The target is the HTH-type transcriptional regulator MgrA from Brachyspira.

Target sequence: MENFIIGKLIKQLHIALENNFNKFSKKYKLTSSQMDILIFLIHNENKIVNQRDIENFLSLSNPTIAGTLLRLEKKGFIIRKISSKDKRYKEIYLTDKSRELKDIIFKYIRDNDNKMFLNMSEEEKENLKNIITKILNNIQK

Starting nanobody, numbered sequentially along the chain: QLQLVESGGGLVQAGGSMRLSCAASRNVKFFTTGWHRQAPGKQRELVAKIEGGEISYADSVKGRFTISRDNTKNTVYLQMNSLKVEDTAVYYCAAEPGFRGQLYWGQGTQVTVSS

The predicted pose of the binder on its target:
């Protein structure tokens, strides 16, 4: 097999994973960006999170955080309150609607992993990890 | 773009101690951050991680290694005490923003434990 065929397969794998996440998000009437922010908030539910924290965390990929937070708030997934520590920023809190999705999200993650690695041994998965890491190291030089 | 740079590795006698540092180029407060290691001929394995304020360790290092993070310095530390020859490996710093984010690795630092 020519090496460029492997690159195409890696691209197709990425697209398939993104499509699955998009389909999952749409099932709950969310865009993938809205679901990503919700997953971040659920992961950090025991901490006080403000809009600046999300902007700093996602600054690598998403400039429209304010719009996404507004949509999540209108859909009943979050509440925003003015911070007592810095009144220029709003603190973000999950609603019960969001907490009800927590188990569903964790199930999606588990099911996705199970399906991805069906009929693969632990050795095959570890070899795959090592091969991908080597490729990444080569490309990043 | 997140860059991770490890430091603090080297040669140490068995029973000794060593502290690794991982400097991040950006704030990693909400990332899962941790250390992995790869001994010659072995698979890379998780050593310790901080995820959502929760710390976990591989069984082989519990009670000997301590992970910590200083968010004001964007730095993750691994304090390694009571070192054994079996701890000899290249140690890698890792950071990930959860389920869908990009996984970032440092270039690694060699730790060699001599008997």
């Amino acid at each position: 097999m020519e090496n460029f065929i492997i690159g195409k397969l890696i691209k197709q794998l990425h697209i398939a994973l993104e499509n699955n996440f998009n389909k999952f998000s749409k099932k709950y009437k969310l865009t993938s960006s809205q679901m990503d922010i919700l997953i971040f908030l659920i992961h950090n539910e025991n901490k006080i999170v403000n809009q600046r924290d999300i902007e700093n965390f996602l600054s690598l990929s998403n400039p429209t955080i304010a719009g996404t937070l507004l949509r999540l708030e209108k859909k009943g997934f979050i509440i925003r309150k003015i911070s007592s520590k810095d009144k220029r920023y709003k603190e973000i809190y999950l609603t019960d609607k969001s907490r009800e999705l927590k188990d569903i999200i964790f199930k999606y993650i588990r099911d996705n992993d199970n399906k991805m690695f069906l009929n693969m041994s632990e050795e095959e998965k570890e070899n795959l990890k090592n091969i991908i890491t080597k490729i990444l190291n080569n490309i990043q030089k | 773009q997140l860059q991770l740079v490890e430091s603090g590795g080297g040669l140490v006698q068995a029973g000794g101690s060593m502290r690794l540092s991982c400097a991040a180029s950006r704030n990693v407060k909400f990332f899962t951050t941790g250390w992995h290691r790869q001994a010659p001929g072995k698979q890379r394995e998780l050593v310790a991680k901080i995820e959502g304020g929760e710390i976990s360790y591989a069984d082989s290092v519990k009670g000997r290694f301590t992970i910590s993070r200083d968010n004001t310095k964007n730095t993750v530390y691994l304090q390694m005490n009571s070192l054994k020859v079996e701890d000899t490996a290249v140690y890698y710093c890792a950071a990930e923003p959860g389920f869908r984010g990009q996984l970032y690795w440092g270039q690694g630092t060699q730790v060699t434990v001599s008997s």

All structures and outcomes described here come from computation, and none has been measured in an experiment.

## Mutant 1

Does the nanobody lose affinity with K29->E, G52->N and E96->D? No, it is predicted to gain affinity, and all three substitutions carry forward. In CDR2, glycine only grazes the target's H43 and K47, whereas asparagine's amide hydrogen-bonds to the H43 backbone. That bond is a plausible, though not isolated, cause: binder position 29 still just brushes K47, and 96 makes no lasting contact. Meanwhile, the binder's F30 loses touch with target F57.

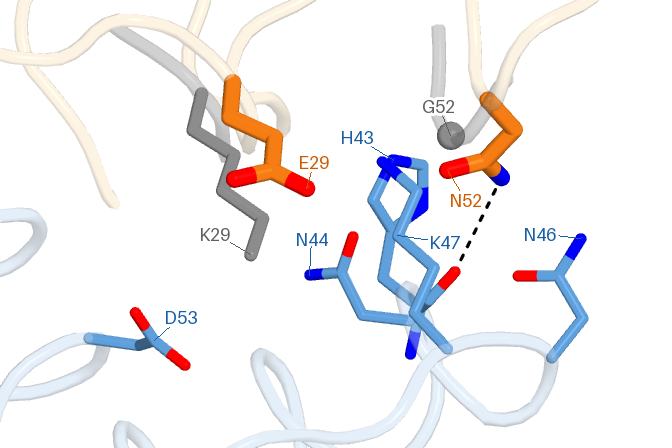
G52->N and K29->E near target H43, N44 and K47, with old side chains in gray, new ones in orange and target residues in blue. These views use one predicted model apiece and draw its polar contacts as dashes; the discussion ignores those that don't recur across predictions.

## Mutant 2

Are N52->H, F99->P and R100->H likely to strengthen binding? No, they are expected to weaken it greatly, and no reliable bound structure emerges. In the best design so far, the binder's R100 forms salt bridges with target E18 and D36, while its F99 rests against target F21, Y108 and I109. A short, mostly neutral histidine and a compact proline probably fill those roles poorly.

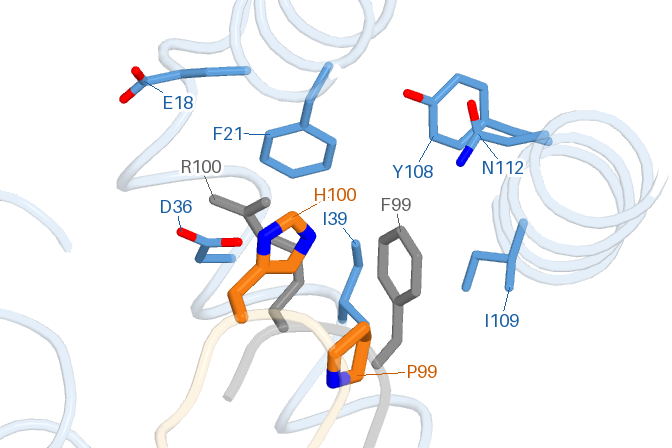
R100->H and F99->P beside target E18, F21, D36, Y108 and I109.

## Mutant 3

Does the mutant with F30->H, P97->M and Q102->S retain less affinity than the best design so far? Yes, it is predicted to retain less. Histidine gains a hydrogen bond to target N44 and contact with F57, but gives up phenylalanine's packing against K47 and V49, suggesting that this patch prefers a nonpolar ring. Methionine still meets target F57, and serine drops a faint contact with target Q140.

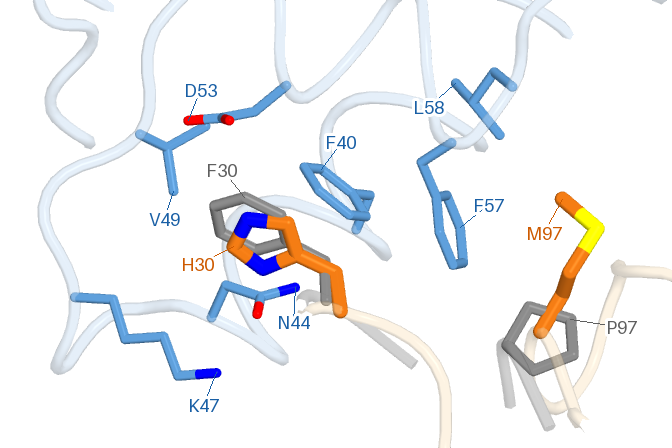
F30->H and P97->M with target F40, N44, K47, V49 and F57.

## Mutant 4

Is the mutant with N52->D, P97->L and R100->K a stronger binder? No, it is modelled as a much weaker one, with no dependable placement on the target. Aspartate's side chain cannot donate asparagine's hydrogen bond to the target's H43 backbone. Lysine keeps the positive charge but lacks arginine's broad, forked tip, which may be needed to span target E18 and D36.

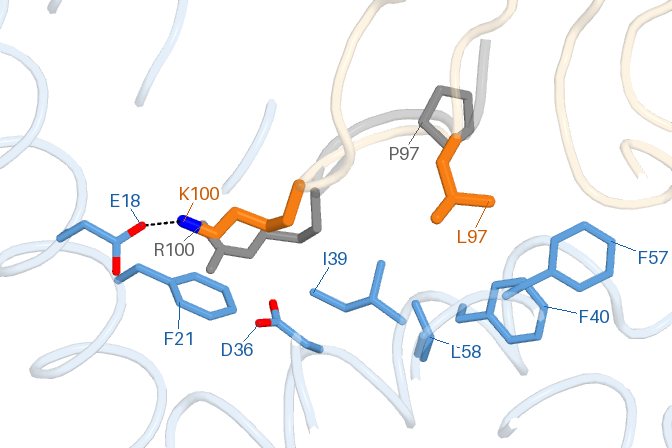
R100->K and P97->L near target E18, F21, D36 and F57.

## Mutant 5

Does the binder lose affinity with F31->W, N52->T and R100->N? Yes, the computed loss is large. The complex is too uncertain to read new contacts from, but neutral asparagine cannot replace arginine's salt bridges. Threonine may also fall short of the target's H43 backbone, and tryptophan adds bulk where phenylalanine meets target F57.

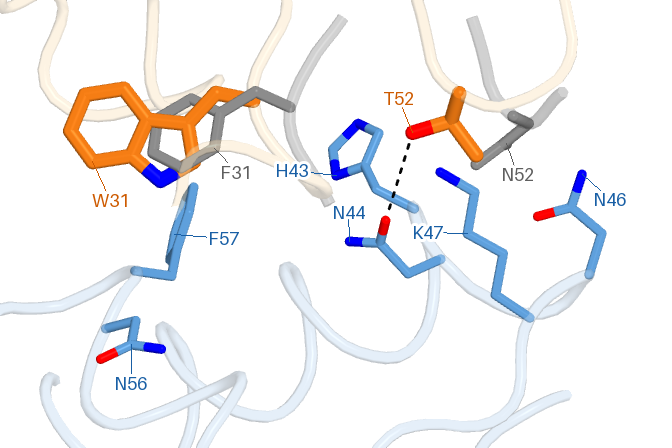
N52->T and F31->W alongside target H43, K47, N56 and F57.

## Mutant 6

Are F30->L, N52->F and P97->E likely to strengthen binding? No, the prediction is far weaker binding, without a convincing bound arrangement. The binder loses the ring that lies against target F40 and V49 and the amide that bonds to target H43, and it places a charge by target F57. Keeping its R100 apparently cannot make up for this combination.

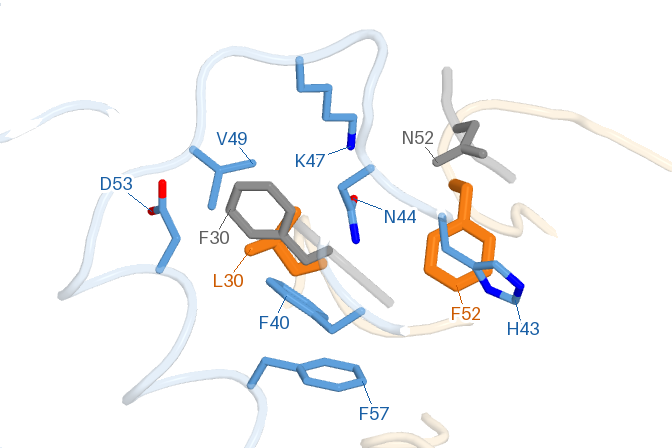
F30->L and N52->F among target F40, H43, K47 and V49.

## Mutant 7

With F31->E, P97->V and F99->P, does the binder retain less affinity than the best design so far? Yes, its predicted affinity is lower. Glutamate and valine both stay against target F57, but proline at 99 touches only target I109, letting go of F21 and Y108. The missing aromatic packing is a likely cost. Elsewhere, the binder's R100 picks up target I39, and its R26 loses a hydrogen bond to target S59.

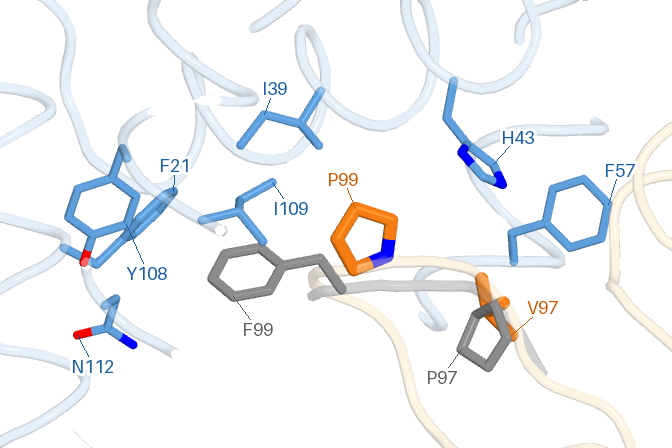
F99->P and P97->V with target F21, F57, Y108 and I109.

## Mutant 8

Do N52->D, F99->Y and R100->L make a stronger binder? No, it is predicted to be far weaker, and its position on the target is unresolved. Leucine offers no charge to the target's acidic E18 and D36, and aspartate removes the donor facing the target's H43 backbone. Tyrosine's own effect cannot be separated from these changes.

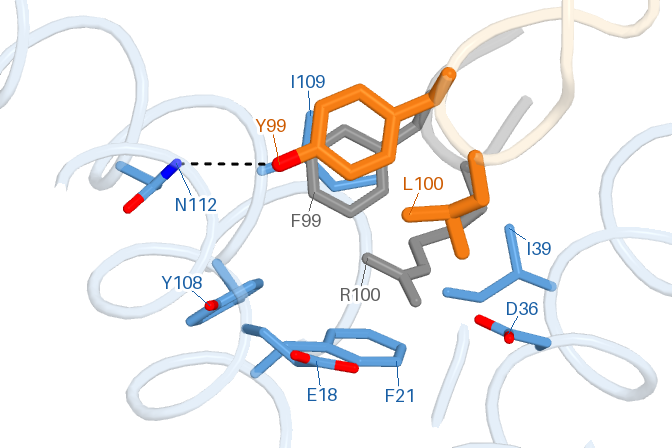
F99->Y and R100->L near target E18, F21, D36 and N112.

## Mutant 9

Does the mutant with I55->L, P97->A and F99->Y lose affinity? No, it gains predicted affinity and becomes the best design so far, with all three substitutions kept. Tyrosine preserves the ring's packing against target F21, Y108 and I109 and adds a hydrogen bond to N112. Its hydroxyl seems well suited to this polar edge of a hydrophobic patch, though the other substitutions may contribute. Alanine touches target F57 as proline does, and binder position 55 remains without a stable contact.

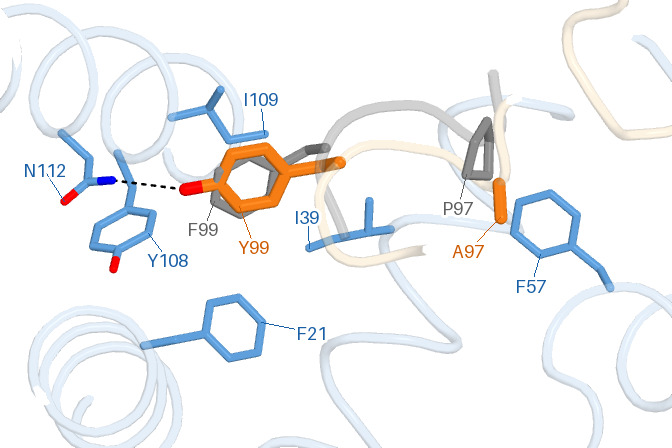
F99->Y and P97->A beside target F21, F57, Y108, I109 and N112.

## Mutant 10

Are R26->N, Y99->F and R100->W likely to strengthen binding? No, modelled binding weakens sharply. Tryptophan lies against target L17 and F21 but forfeits the salt bridges to E18 and D36, probably a poor trade. Phenylalanine loses the bond to target N112, and asparagine merely leans on target N56, where arginine bonds to that residue's backbone and to S59. The binder's N27 and N52 also lose their bonds to target N56 and H43, respectively.

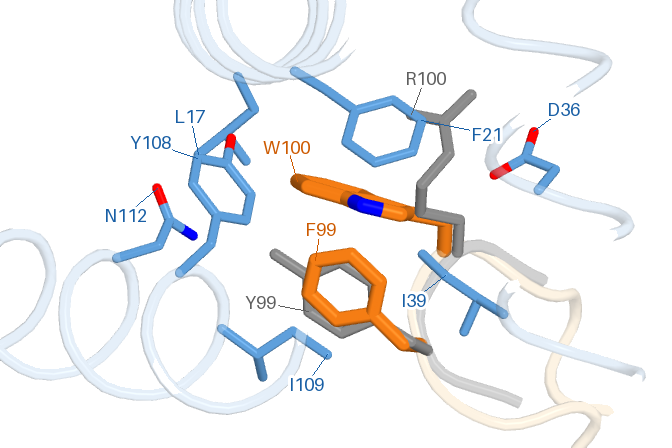
Y99->F and R100->W with target L17, F21, D36 and N112.

## Mutant 11

Does the mutant with R26->E, F30->L and F31->S retain less affinity than the best design so far? Yes, it is computed to retain much less, and it sits differently on the target. Glutamate pairs with target K129, leucine meets target L136, and serine finds no steady partner. Stripping CDR1 of its arginine and aromatic rings plausibly removes what holds it around target F40, N56 and F57.

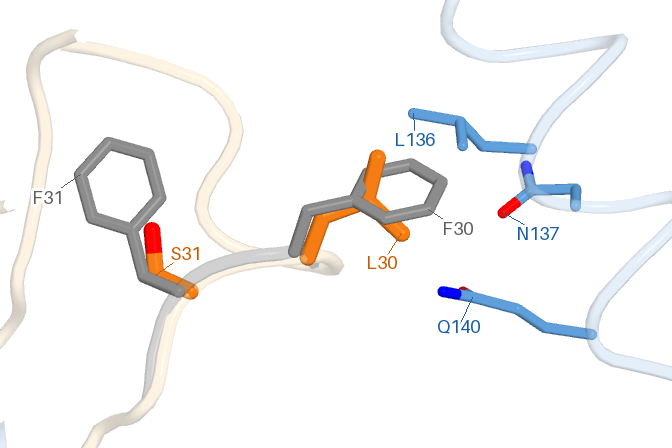
F30->L and F31->S near target L136, N137 and Q140, with the old binder laid onto the new pose.

## Mutant 12

Is the mutant with F30->L, F31->Y and N52->G a stronger binder? No, it is expected to be much weaker. Leucine keeps target F40, K47 and D53 but misses N44 and V49, and tyrosine only skims target N56 and F57. Glycine gives up asparagine's hydrogen bonds, which in the best design so far reach target K47 as well as H43. New framework contacts with target N127, N130 and T133 do not appear to compensate.

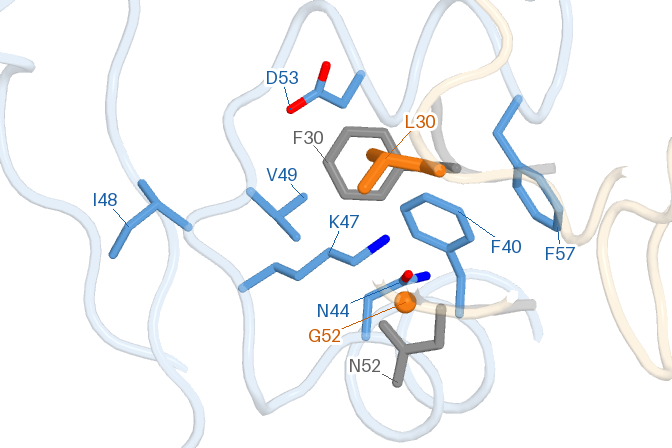
F30->L and N52->G among target F40, N44, K47, V49 and D53.

## Mutant 13

Does the binder lose affinity with N52->F, A97->P and Y99->F? Yes, predicted affinity falls steeply. Packing largely survives: position 52 rests on target H43, 97 on target F57, and 99 on target F21, Y108 and I109. What disappears is hydrogen bonding to target H43, K47 and N112, along with the backbone bond from binder N27 to target N56. This suggests that the polar groups supply something packing alone does not.

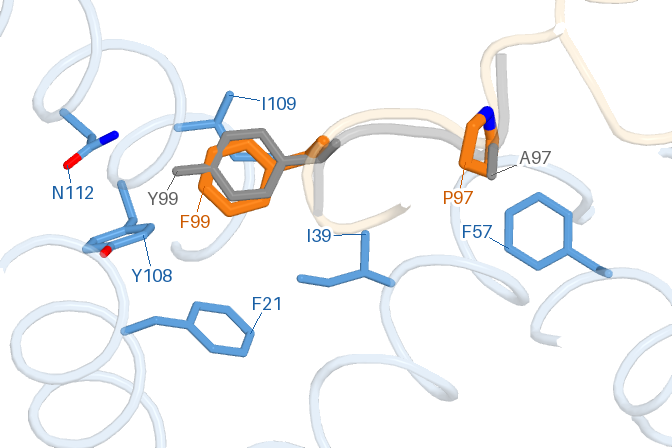
Y99->F and A97->P alongside target F21, F57, Y108 and N112.

## Mutant 14

Are R26->Y, N27->D and R100->S likely to strengthen binding? No, they are predicted to weaken it severely, leaving no trustworthy complex to inspect. Small, neutral serine cannot reproduce arginine's salt bridges with target E18 and D36. The CDR1 substitutions may also disturb that loop's hydrogen bonds to target N56 and S59.

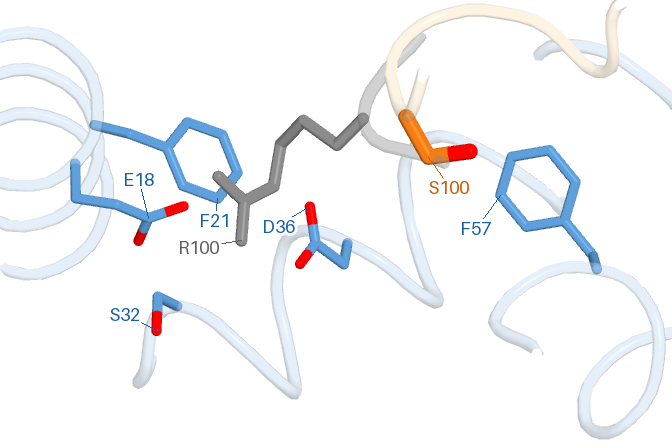
R100->S with target E18, F21, S32 and D36.

## Mutant 15

With R26->L, N27->H and Y99->N, does the binder retain less affinity than the best design so far? Yes, its modelled affinity drops. Leucine and histidine only brush target N56 and D53, respectively, in place of hydrogen bonds to N56 and S59. Asparagine hardly reaches target I109 and seems too small for the patch that tyrosine covers. The binder's N52 also loses its bond to target H43.

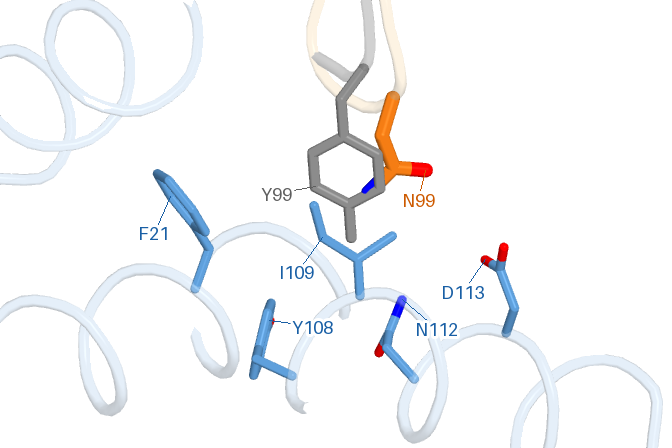
Y99->N near target F21, Y108, I109 and N112.

## Mutant 16

Do V28->T, F30->Y and R100->G make a stronger binder? No, the prediction is a far weaker one with no well-defined binding mode. Glycine removes the whole side chain that engages target E18, F21 and D36, a likely source of the loss. The binder's V28 has no lasting contact to lose, and whether a hydroxyl fits at position 30 remains open.

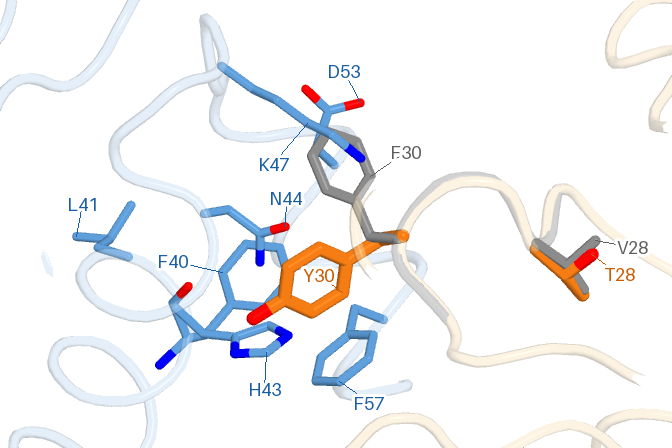
F30->Y and V28->T near target F40, N44, K47 and D53, with the mutant laid onto the earlier design's pose.

## What MgrA wants from a binder

The best design overall is mutant 9, which carries K29->E, G52->N, I55->L, E96->D, P97->A and F99->Y. It is predicted to bind far better than the starting nanobody, with moderate confidence in the modelled interface.

Final sequence: QLQLVESGGGLVQAGGSMRLSCAASRNVEFFTTGWHRQAPGKQRELVAKIENGELSYADSVKGRFTISRDNTKNTVYLQMNSLKVEDTAVYYCAADAGYRGQLYWGQGTQVTVSS

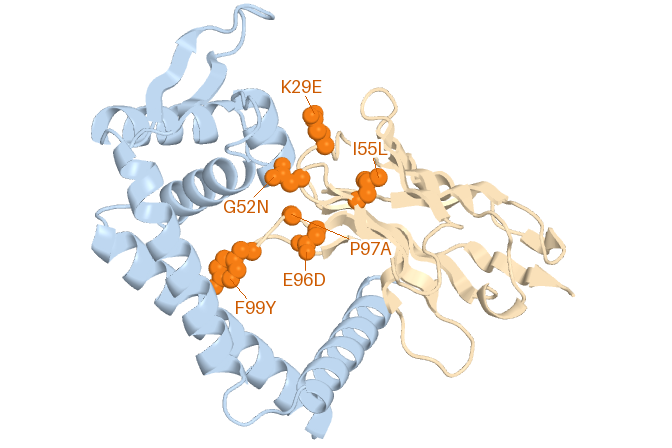
The final complex, with the target in pale blue, the binder in pale orange and side chains that differ from the start as orange spheres.

In CDR3, the predictions favor arginine at 100, pairing with target E18 and D36, and tyrosine at 99, covering target F21, Y108 and I109 while bonding to N112. A small alanine at 97 is enough to touch target F57. In CDR2, they favor asparagine at 52, whose amide can both donate and accept hydrogen bonds, suiting the target's H43 backbone and K47.

In CDR1, they favor phenylalanine at 30, against target F40, N44, K47, V49 and D53, and at 31, against target F57. The binder's R26 and N27 add hydrogen bonds around target N56 and S59, and its framework Q43 bonds to target N130.

The main things to avoid are replacing the binder's R100 or N52, since every mutant that does so has much weaker predicted binding, and removing the aromatic rings at 30, 31 or 99. Because the substitutions come in groups, each of these preferences is an inference. Together they point to a binder that keeps rings on the target's hydrophobic patches and supplies matching charges and hydrogen bonds at their edges.